Researcher: The binder covers a mostly helical surface of the ribonuclease VapC from Actinomycetes, where leucines and alanines lie among polar and charged residues.

The target sequence is: MTILLDTGPLVAALDGDDKDHVRCSELLQTASGPLLVPVTVMVEVCWLIEKYRGALAEAAFLGSIDNGELELIAVEPKDITRITELVRLYKDLPLGAVDASVIAIAERLGLPAVATLDRRHFSVVRPLHVTAFQLLP

The starting 90-residue minibinder is: MEETFEELFFELFSSGVGRYFNRRAFFKIIFNLPKKPEDIAEYLRKLLKILEGQIEILEREGEEDPEKREAARRLRRQYEKFKRYLERLE

Folding the sequences together gives this model.
């Protein structure tokens, strides 16, 4: 099963002191299919991990993309159009641009499964391609 | 001249051998990095066990695959460097 990764599970897996570390790291270690990371998520993870864990952890995360264990997904121009719509539609949630980018990419690639720790936001959002996201862990 | 833990860790990935690790081994290496210098020895004990397993697999598969045979040699050299680093800590 292909899994599209949000920021939360990646940060949790990279930080052994995170309360969700065990379940997020186990999810990624045992996933059988491709693990996809939007470039927006990559940047947010880098910023958070450099700040809280330092350069070694940040380089290890980037190394997992460079090594091919995590597959980087670019944002396309049409994703920006969709992100704009989502941020406007869900302004009262609020839905941030990074979360909106995960949704837009999931719609473009036809991906039903999202790894996220923000189950509230991803349960409220109504994606265009499926009835509801399958949320992991 | 003595390499730091961080320099040895980055040598492991710059060598390209990480491409041959199974997913579980790879993420165990990445997700459990030591937070403080005093945690390095415990991390290295775990890392060495993981690398031993990966070396054994690559040596077996390398009987018919020259790239894996070379990867096993590189990984064994890195393993010995980590082992010596750990011995200096203990």

How do they fit together?

Modeller: All structures and binding effects here are computed estimates, untested by experiment. The binder's first helix rests on target Leu56 and Ala59. Its second reaches from target Ala13 and Leu14 across Leu28 and Gln29 to Glu69, and the following loop meets target Asp17 and Arg53. Each mutant is compared with the template, the best design so far.

Researcher: How does F26L+I30A stack up against the starting template?

Modeller: Far behind it in predicted binding. In the binder's second helix, Phe26 lies against target Ser64, Asn67 and Glu69, and Ile30 against Ala60. The mutant has no reliable placement. Both side chains shrink, perhaps leaving gaps, but their effects cannot be separated.

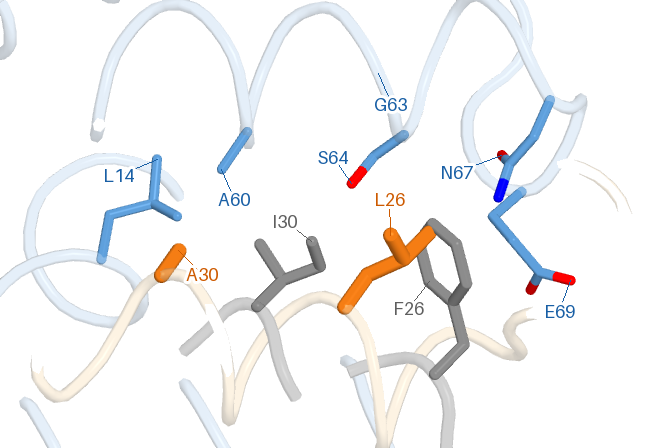
F26L+I30A near target Ala60, Ser64, Asn67 and Glu69, with old side chains gray, new ones orange and target residues blue. Each close-up shows one of several predicted models, with close polar atoms joined by dashes; the description keeps to bonds found in a majority of the models.

Researcher: I'm considering ordering F27M. Does it bind better or worse?

Modeller: Much worse, by prediction. Binder Phe27, in the same helix, nestles among target Leu28, Gln29, Leu35 and Glu69. With methionine, no dependable complex emerges, suggesting that a flexible hydrophobic chain cannot replace the broad, rigid ring.

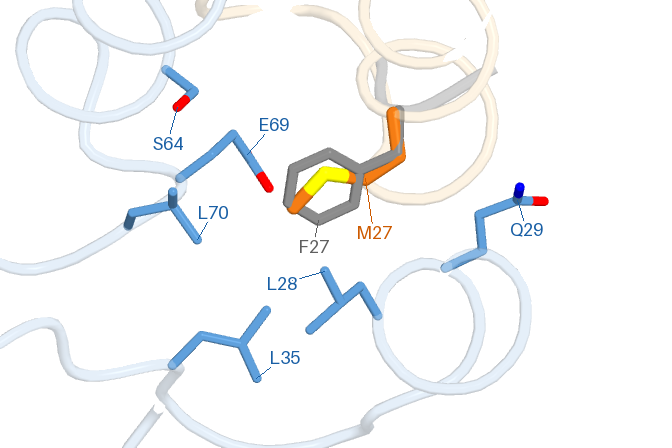
F27M with target Leu28, Gln29, Leu35 and Glu69.

Researcher: What does E6R+F10W+R23Y+F26L do to binding?

Modeller: It sharply weakens predicted binding. In the first helix, binder Glu6 and Phe10 touch target Leu56. In the second, Arg23 forms a salt bridge with target Glu69 and hydrogen bonds to the Ala31 and Gly33 backbone. Tyrosine lacks that charge, but with four mutations and an uncertain docking, blame is unresolved.

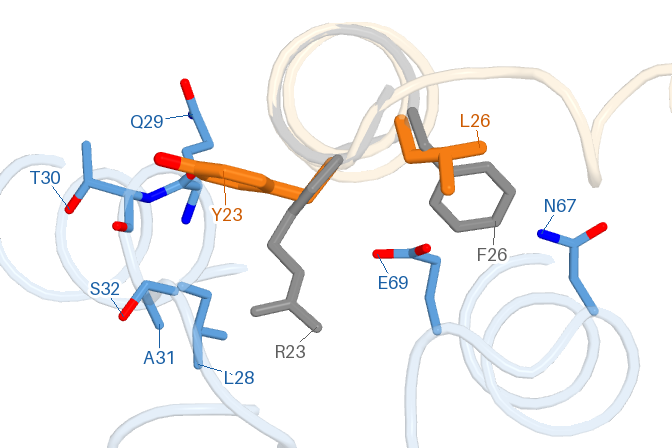
R23Y+F26L, overlaid on the template's pose, with target Gln29, Ala31, Asn67 and Glu69.

Researcher: Is R23M likely to gain or lose affinity?

Modeller: It is predicted to lose a great deal, and finds no convincing fit. Methionine could mimic binder Arg23's packing against target Gln29 and Leu35, but not its salt bridge or hydrogen bonds. This single mutation suggests the charged tip matters.

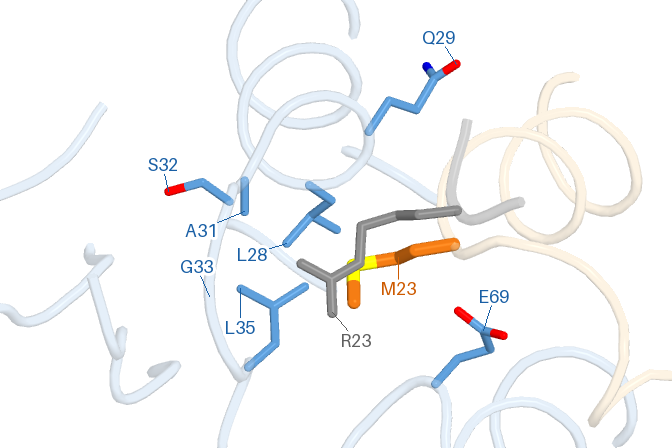
R23M with target Gln29, Ala31, Gly33, Leu35 and Glu69.

Researcher: Does R23W+K35N damage the interface?

Modeller: Yes, predicted binding suffers badly. Besides replacing Arg23, it removes the binder's loop residue Lys35, which pairs with target Asp17. Neither replacement can form a salt bridge, which may explain why the placement becomes unreliable.

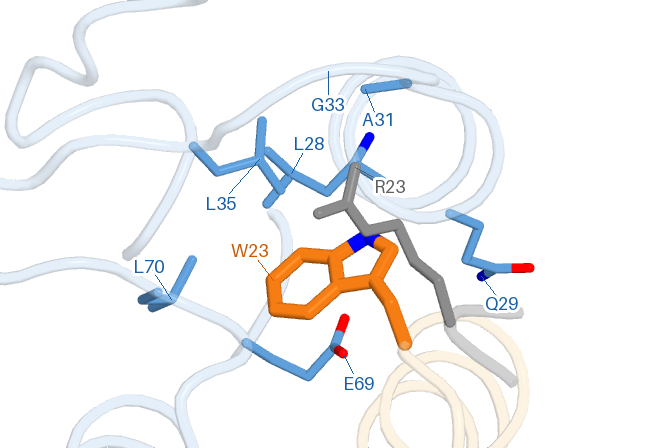
R23W, overlaid on the template's pose, with target Gln29, Leu35 and Glu69.

Researcher: Does F10Y lose affinity?

Modeller: No, it gains predicted affinity and becomes the template. Binder Tyr10 covers target Leu56 and Ala59 as phenylalanine does, and neighboring Phe9 now reaches target Ala60. Keeping the ring presumably preserves the packing, though no contact shows what the hydroxyl adds.

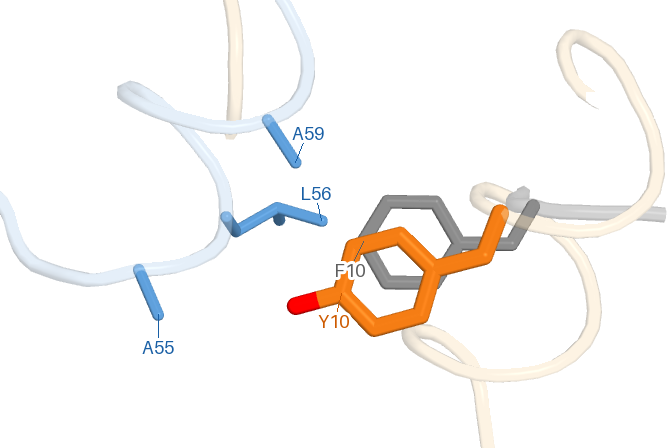
F10Y with target Ala55, Leu56 and Ala59.

Researcher: Where does G16L+P34Y stand against this template?

Modeller: Far behind in the predictions, with no trustworthy complex. These binder loop residues only graze the target, Gly16 at Asn67 and Pro34 at Arg53, so contacts explain little. Glycine permits unusual backbone angles and proline restricts them, so the loops may change shape.

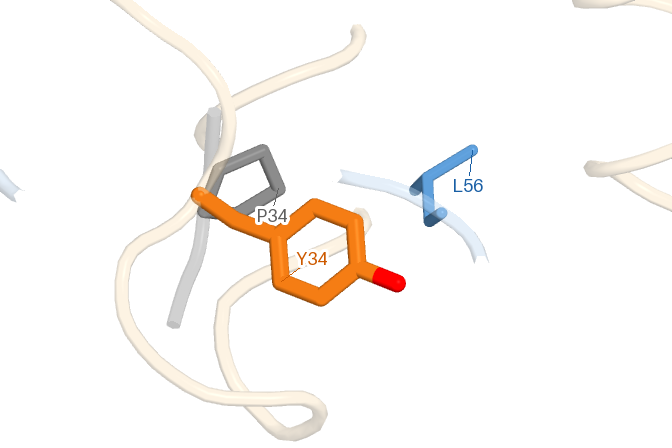
P34Y with target Leu56.

Researcher: If I order Y10N, should I expect better or worse binding?

Modeller: Worse; predicted binding drops. Binder Asn10 merely brushes target Leu56 and loses Ala59, probably being too short and polar for that patch. Elsewhere, binder Arg24 gains packing on target Gln29, while Lys35 approaches the like charge of target Arg53. Tyr10 stays.

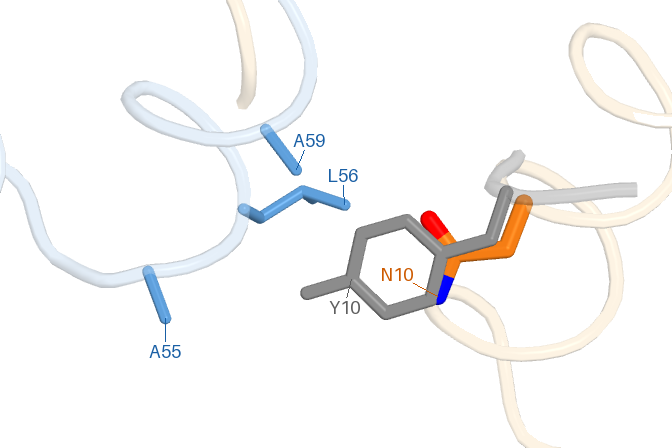
Y10N with target Ala55, Leu56 and Ala59.

Researcher: What is the effect of R23Q+F27A+F31E+L33M?

Modeller: Predicted binding weakens greatly, and the docking is uncertain. Binder Phe31, in the second helix, contacts target Ala13, Leu14, Ser25 and Leu28, while loop residue Leu33 contacts Leu56 and Ala57. Glutamate brings charge to a largely nonpolar site, but losing Arg23 or Phe27 could be enough.

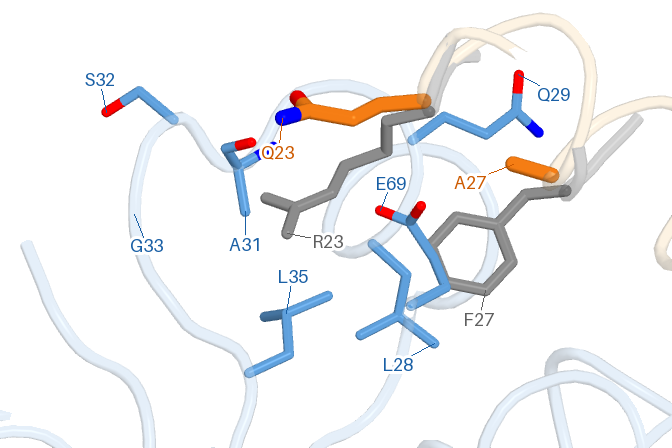
R23Q+F27A, overlaid on the template's pose, with target Leu28, Gln29, Leu35 and Glu69.

Researcher: Is E6D+G18M likely to gain or lose affinity?

Modeller: It gains in the predictions, and both mutations join Tyr10 in the template. The shorter binder Asp6 still touches target Leu56, and Met18, in a loop, only skims Asn67, as glycine does. Binder Phe13 adds contact with target Ala60. The first helix may settle better, but neither mutation can be credited individually.

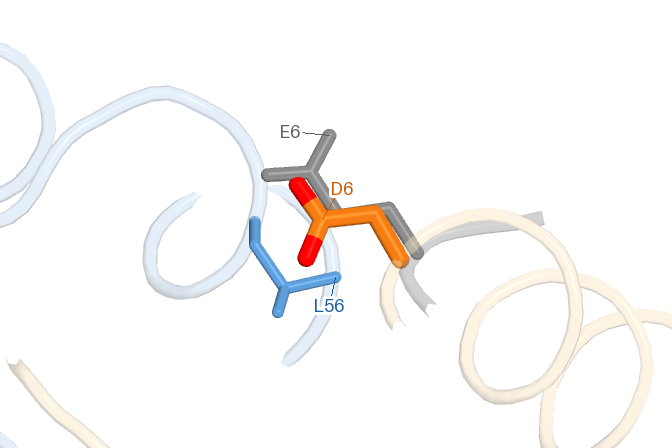
E6D with target Leu56.

Researcher: Does M1G+F31T harm the interface?

Modeller: No, predicted binding holds about level, so the template stays. Binder position 1 makes no lasting contact either way. Thr31 keeps target Ala13 and Ser25 but gives up Leu14 and Leu28, and binder Tyr10 loses its packing too. Binder Arg24 and Lys28 gain packing against target Gln29, possibly compensating.

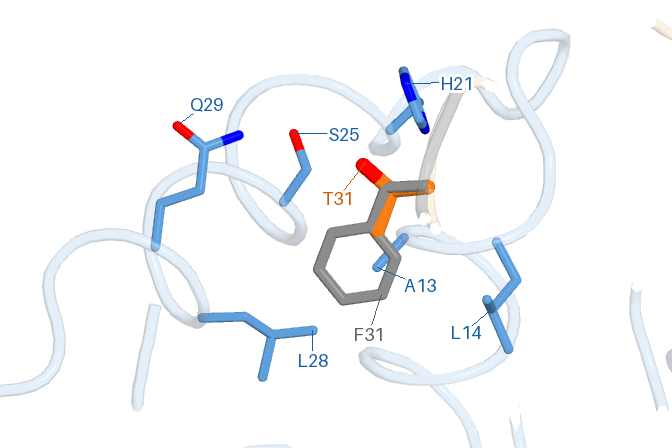
F31T with target Ala13, Leu14, Ser25 and Leu28.

Researcher: Does D6Q+F13D+R23Y+F26R lose affinity?

Modeller: Yes, heavily, by prediction, leaving no credible placement. Binder Phe13, in the first helix, covers target Ala59, Ala60 and Gly63, a surface offering aspartate no charged partner. Arg23 and Phe26 also go, so several causes are plausible.

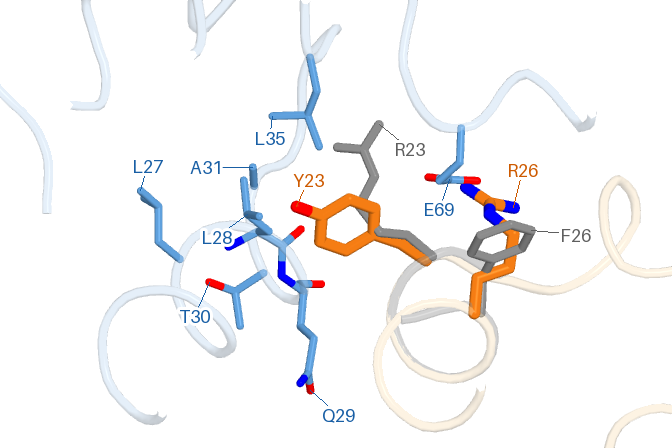
R23Y+F26R, overlaid on the template's pose, with target Leu28, Gln29, Leu35 and Glu69.

Researcher: How does D6Y+F13S+R23K+F26N compare with the template?

Modeller: Its predicted binding is far behind, again without a dependable fit. Lysine keeps binder Arg23's charge but has fewer hydrogen-bond donors, and two packing rings become small polar groups. With so much changed, this does not show whether lysine alone could serve.

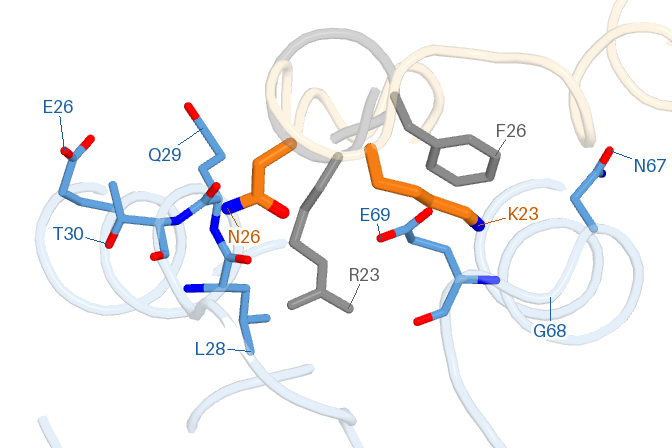
R23K+F26N, overlaid on the template's pose, with target Gln29, Asn67 and Glu69.

Researcher: Would F31T+Y85F bind better or worse if I ordered it?

Modeller: Neither; it is predicted to be about the same, and the template stands. Binder position 85, in the fourth helix, has no steady contact before or after. Thr31 again keeps only target Ala13 and Ser25, while binder Arg23 gains packing on target Leu28, and Arg24 and Lys28 on Gln29. The ring at 31 appears dispensable.

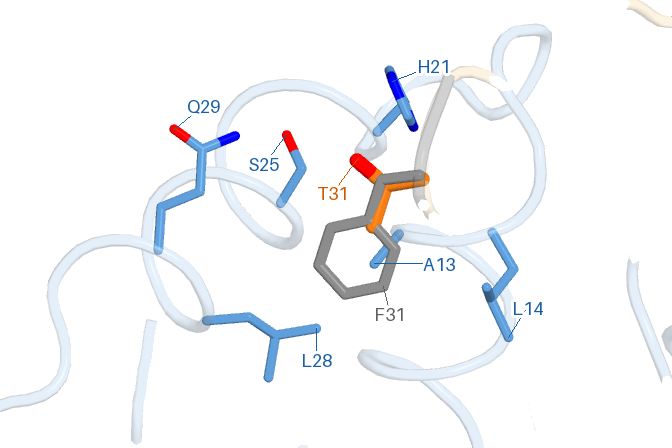
F31T with target Ala13, Leu14, Ser25 and Leu28.

Researcher: What does F31W do to binding?

Modeller: It greatly weakens predicted binding. Binder Trp31 keeps target Ala13, Leu14 and Leu28 and reaches Leu10, but loses Ser25. Binder Lys35 gains a salt bridge to target Asp15, while Phe27 loses target Leu70. The contacts hardly explain so large a drop; the bigger ring may crowd a site that accepts phenylalanine or threonine.

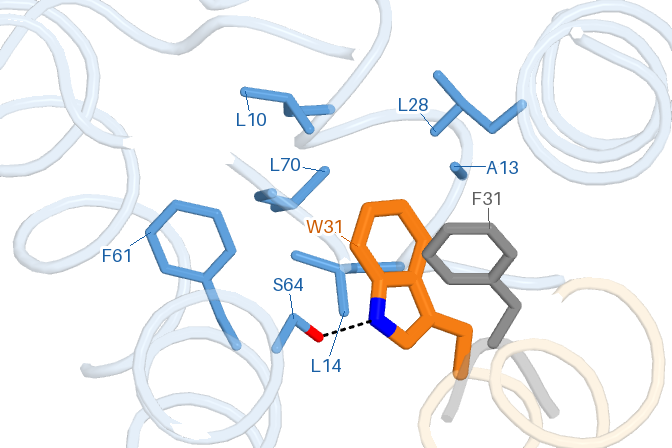
F31W with target Leu10, Ala13, Leu14 and Leu28.

Researcher: Is F13L+N22P+F31T+R84K likely to gain or lose affinity?

Modeller: It is predicted to gain, and becomes the template. Binder Leu13 still covers target Ala59, Ala60 and Gly63, though Phe13's backbone hydrogen bond to Asn67 disappears. Thr31 touches target Ala13 and Ser25, again with added packing on Gln29. Binder positions 22 and 84 make no steady contact before or after. Proline might stiffen the loop before the second helix, but no mutation is isolated.

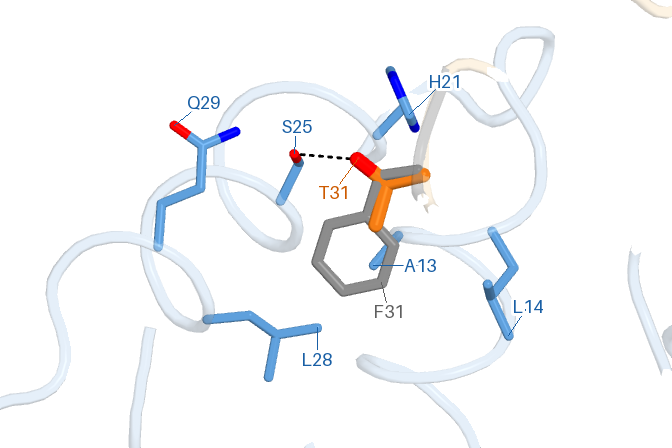
F31T with target Ala13, His21, Ser25 and Gln29.

Researcher: Which design is best overall?

Modeller: That last mutant, carrying E6D+F10Y+F13L+G18M+N22P+F31T+R84K. Its predicted binding is far better than the starting design's, and its interface is modelled with confidence.

Its sequence is: MEETFDELFYELLSSGVMRYFPRRAFFKIITNLPKKPEDIAEYLRKLLKILEGQIEILEREGEEDPEKREAARRLRRQYEKFKKYLERLE

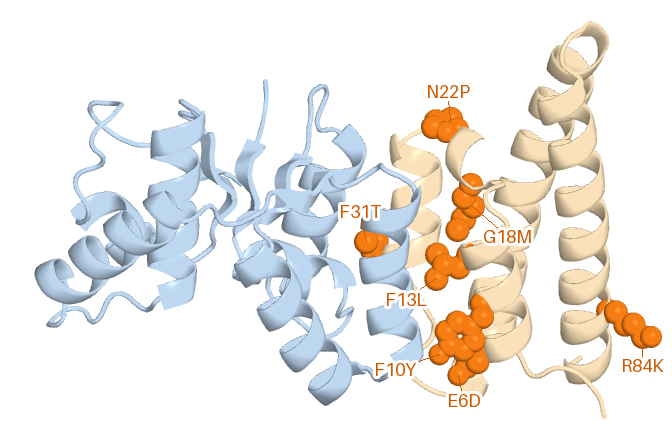
The final complex, with the target pale blue, the binder pale orange and side chains that differ from the start as orange spheres.

Researcher: What does this target want from a binder?

Modeller: The predictions favor arginine at binder position 23, engaging target Glu69 and the Ala31 and Gly33 backbone, and phenylalanine at 27, against target Leu28 and Leu35. Methionine is a poor substitute at either. On the first helix, they favor tyrosine at 10 over target Leu56 and Ala59, and a hydrophobic residue such as leucine at 13.

The best design also keeps Phe26, Ile30 and Leu33 for packing, with Arg24 paired to target Glu26 and Lys35 to target Asp17, though none is tested alone. Position 31 accepts phenylalanine or threonine. The predictions argue against tryptophan there, asparagine at 10, and replacing the binder's loop residues Gly16 and Pro34 together with bulky side chains.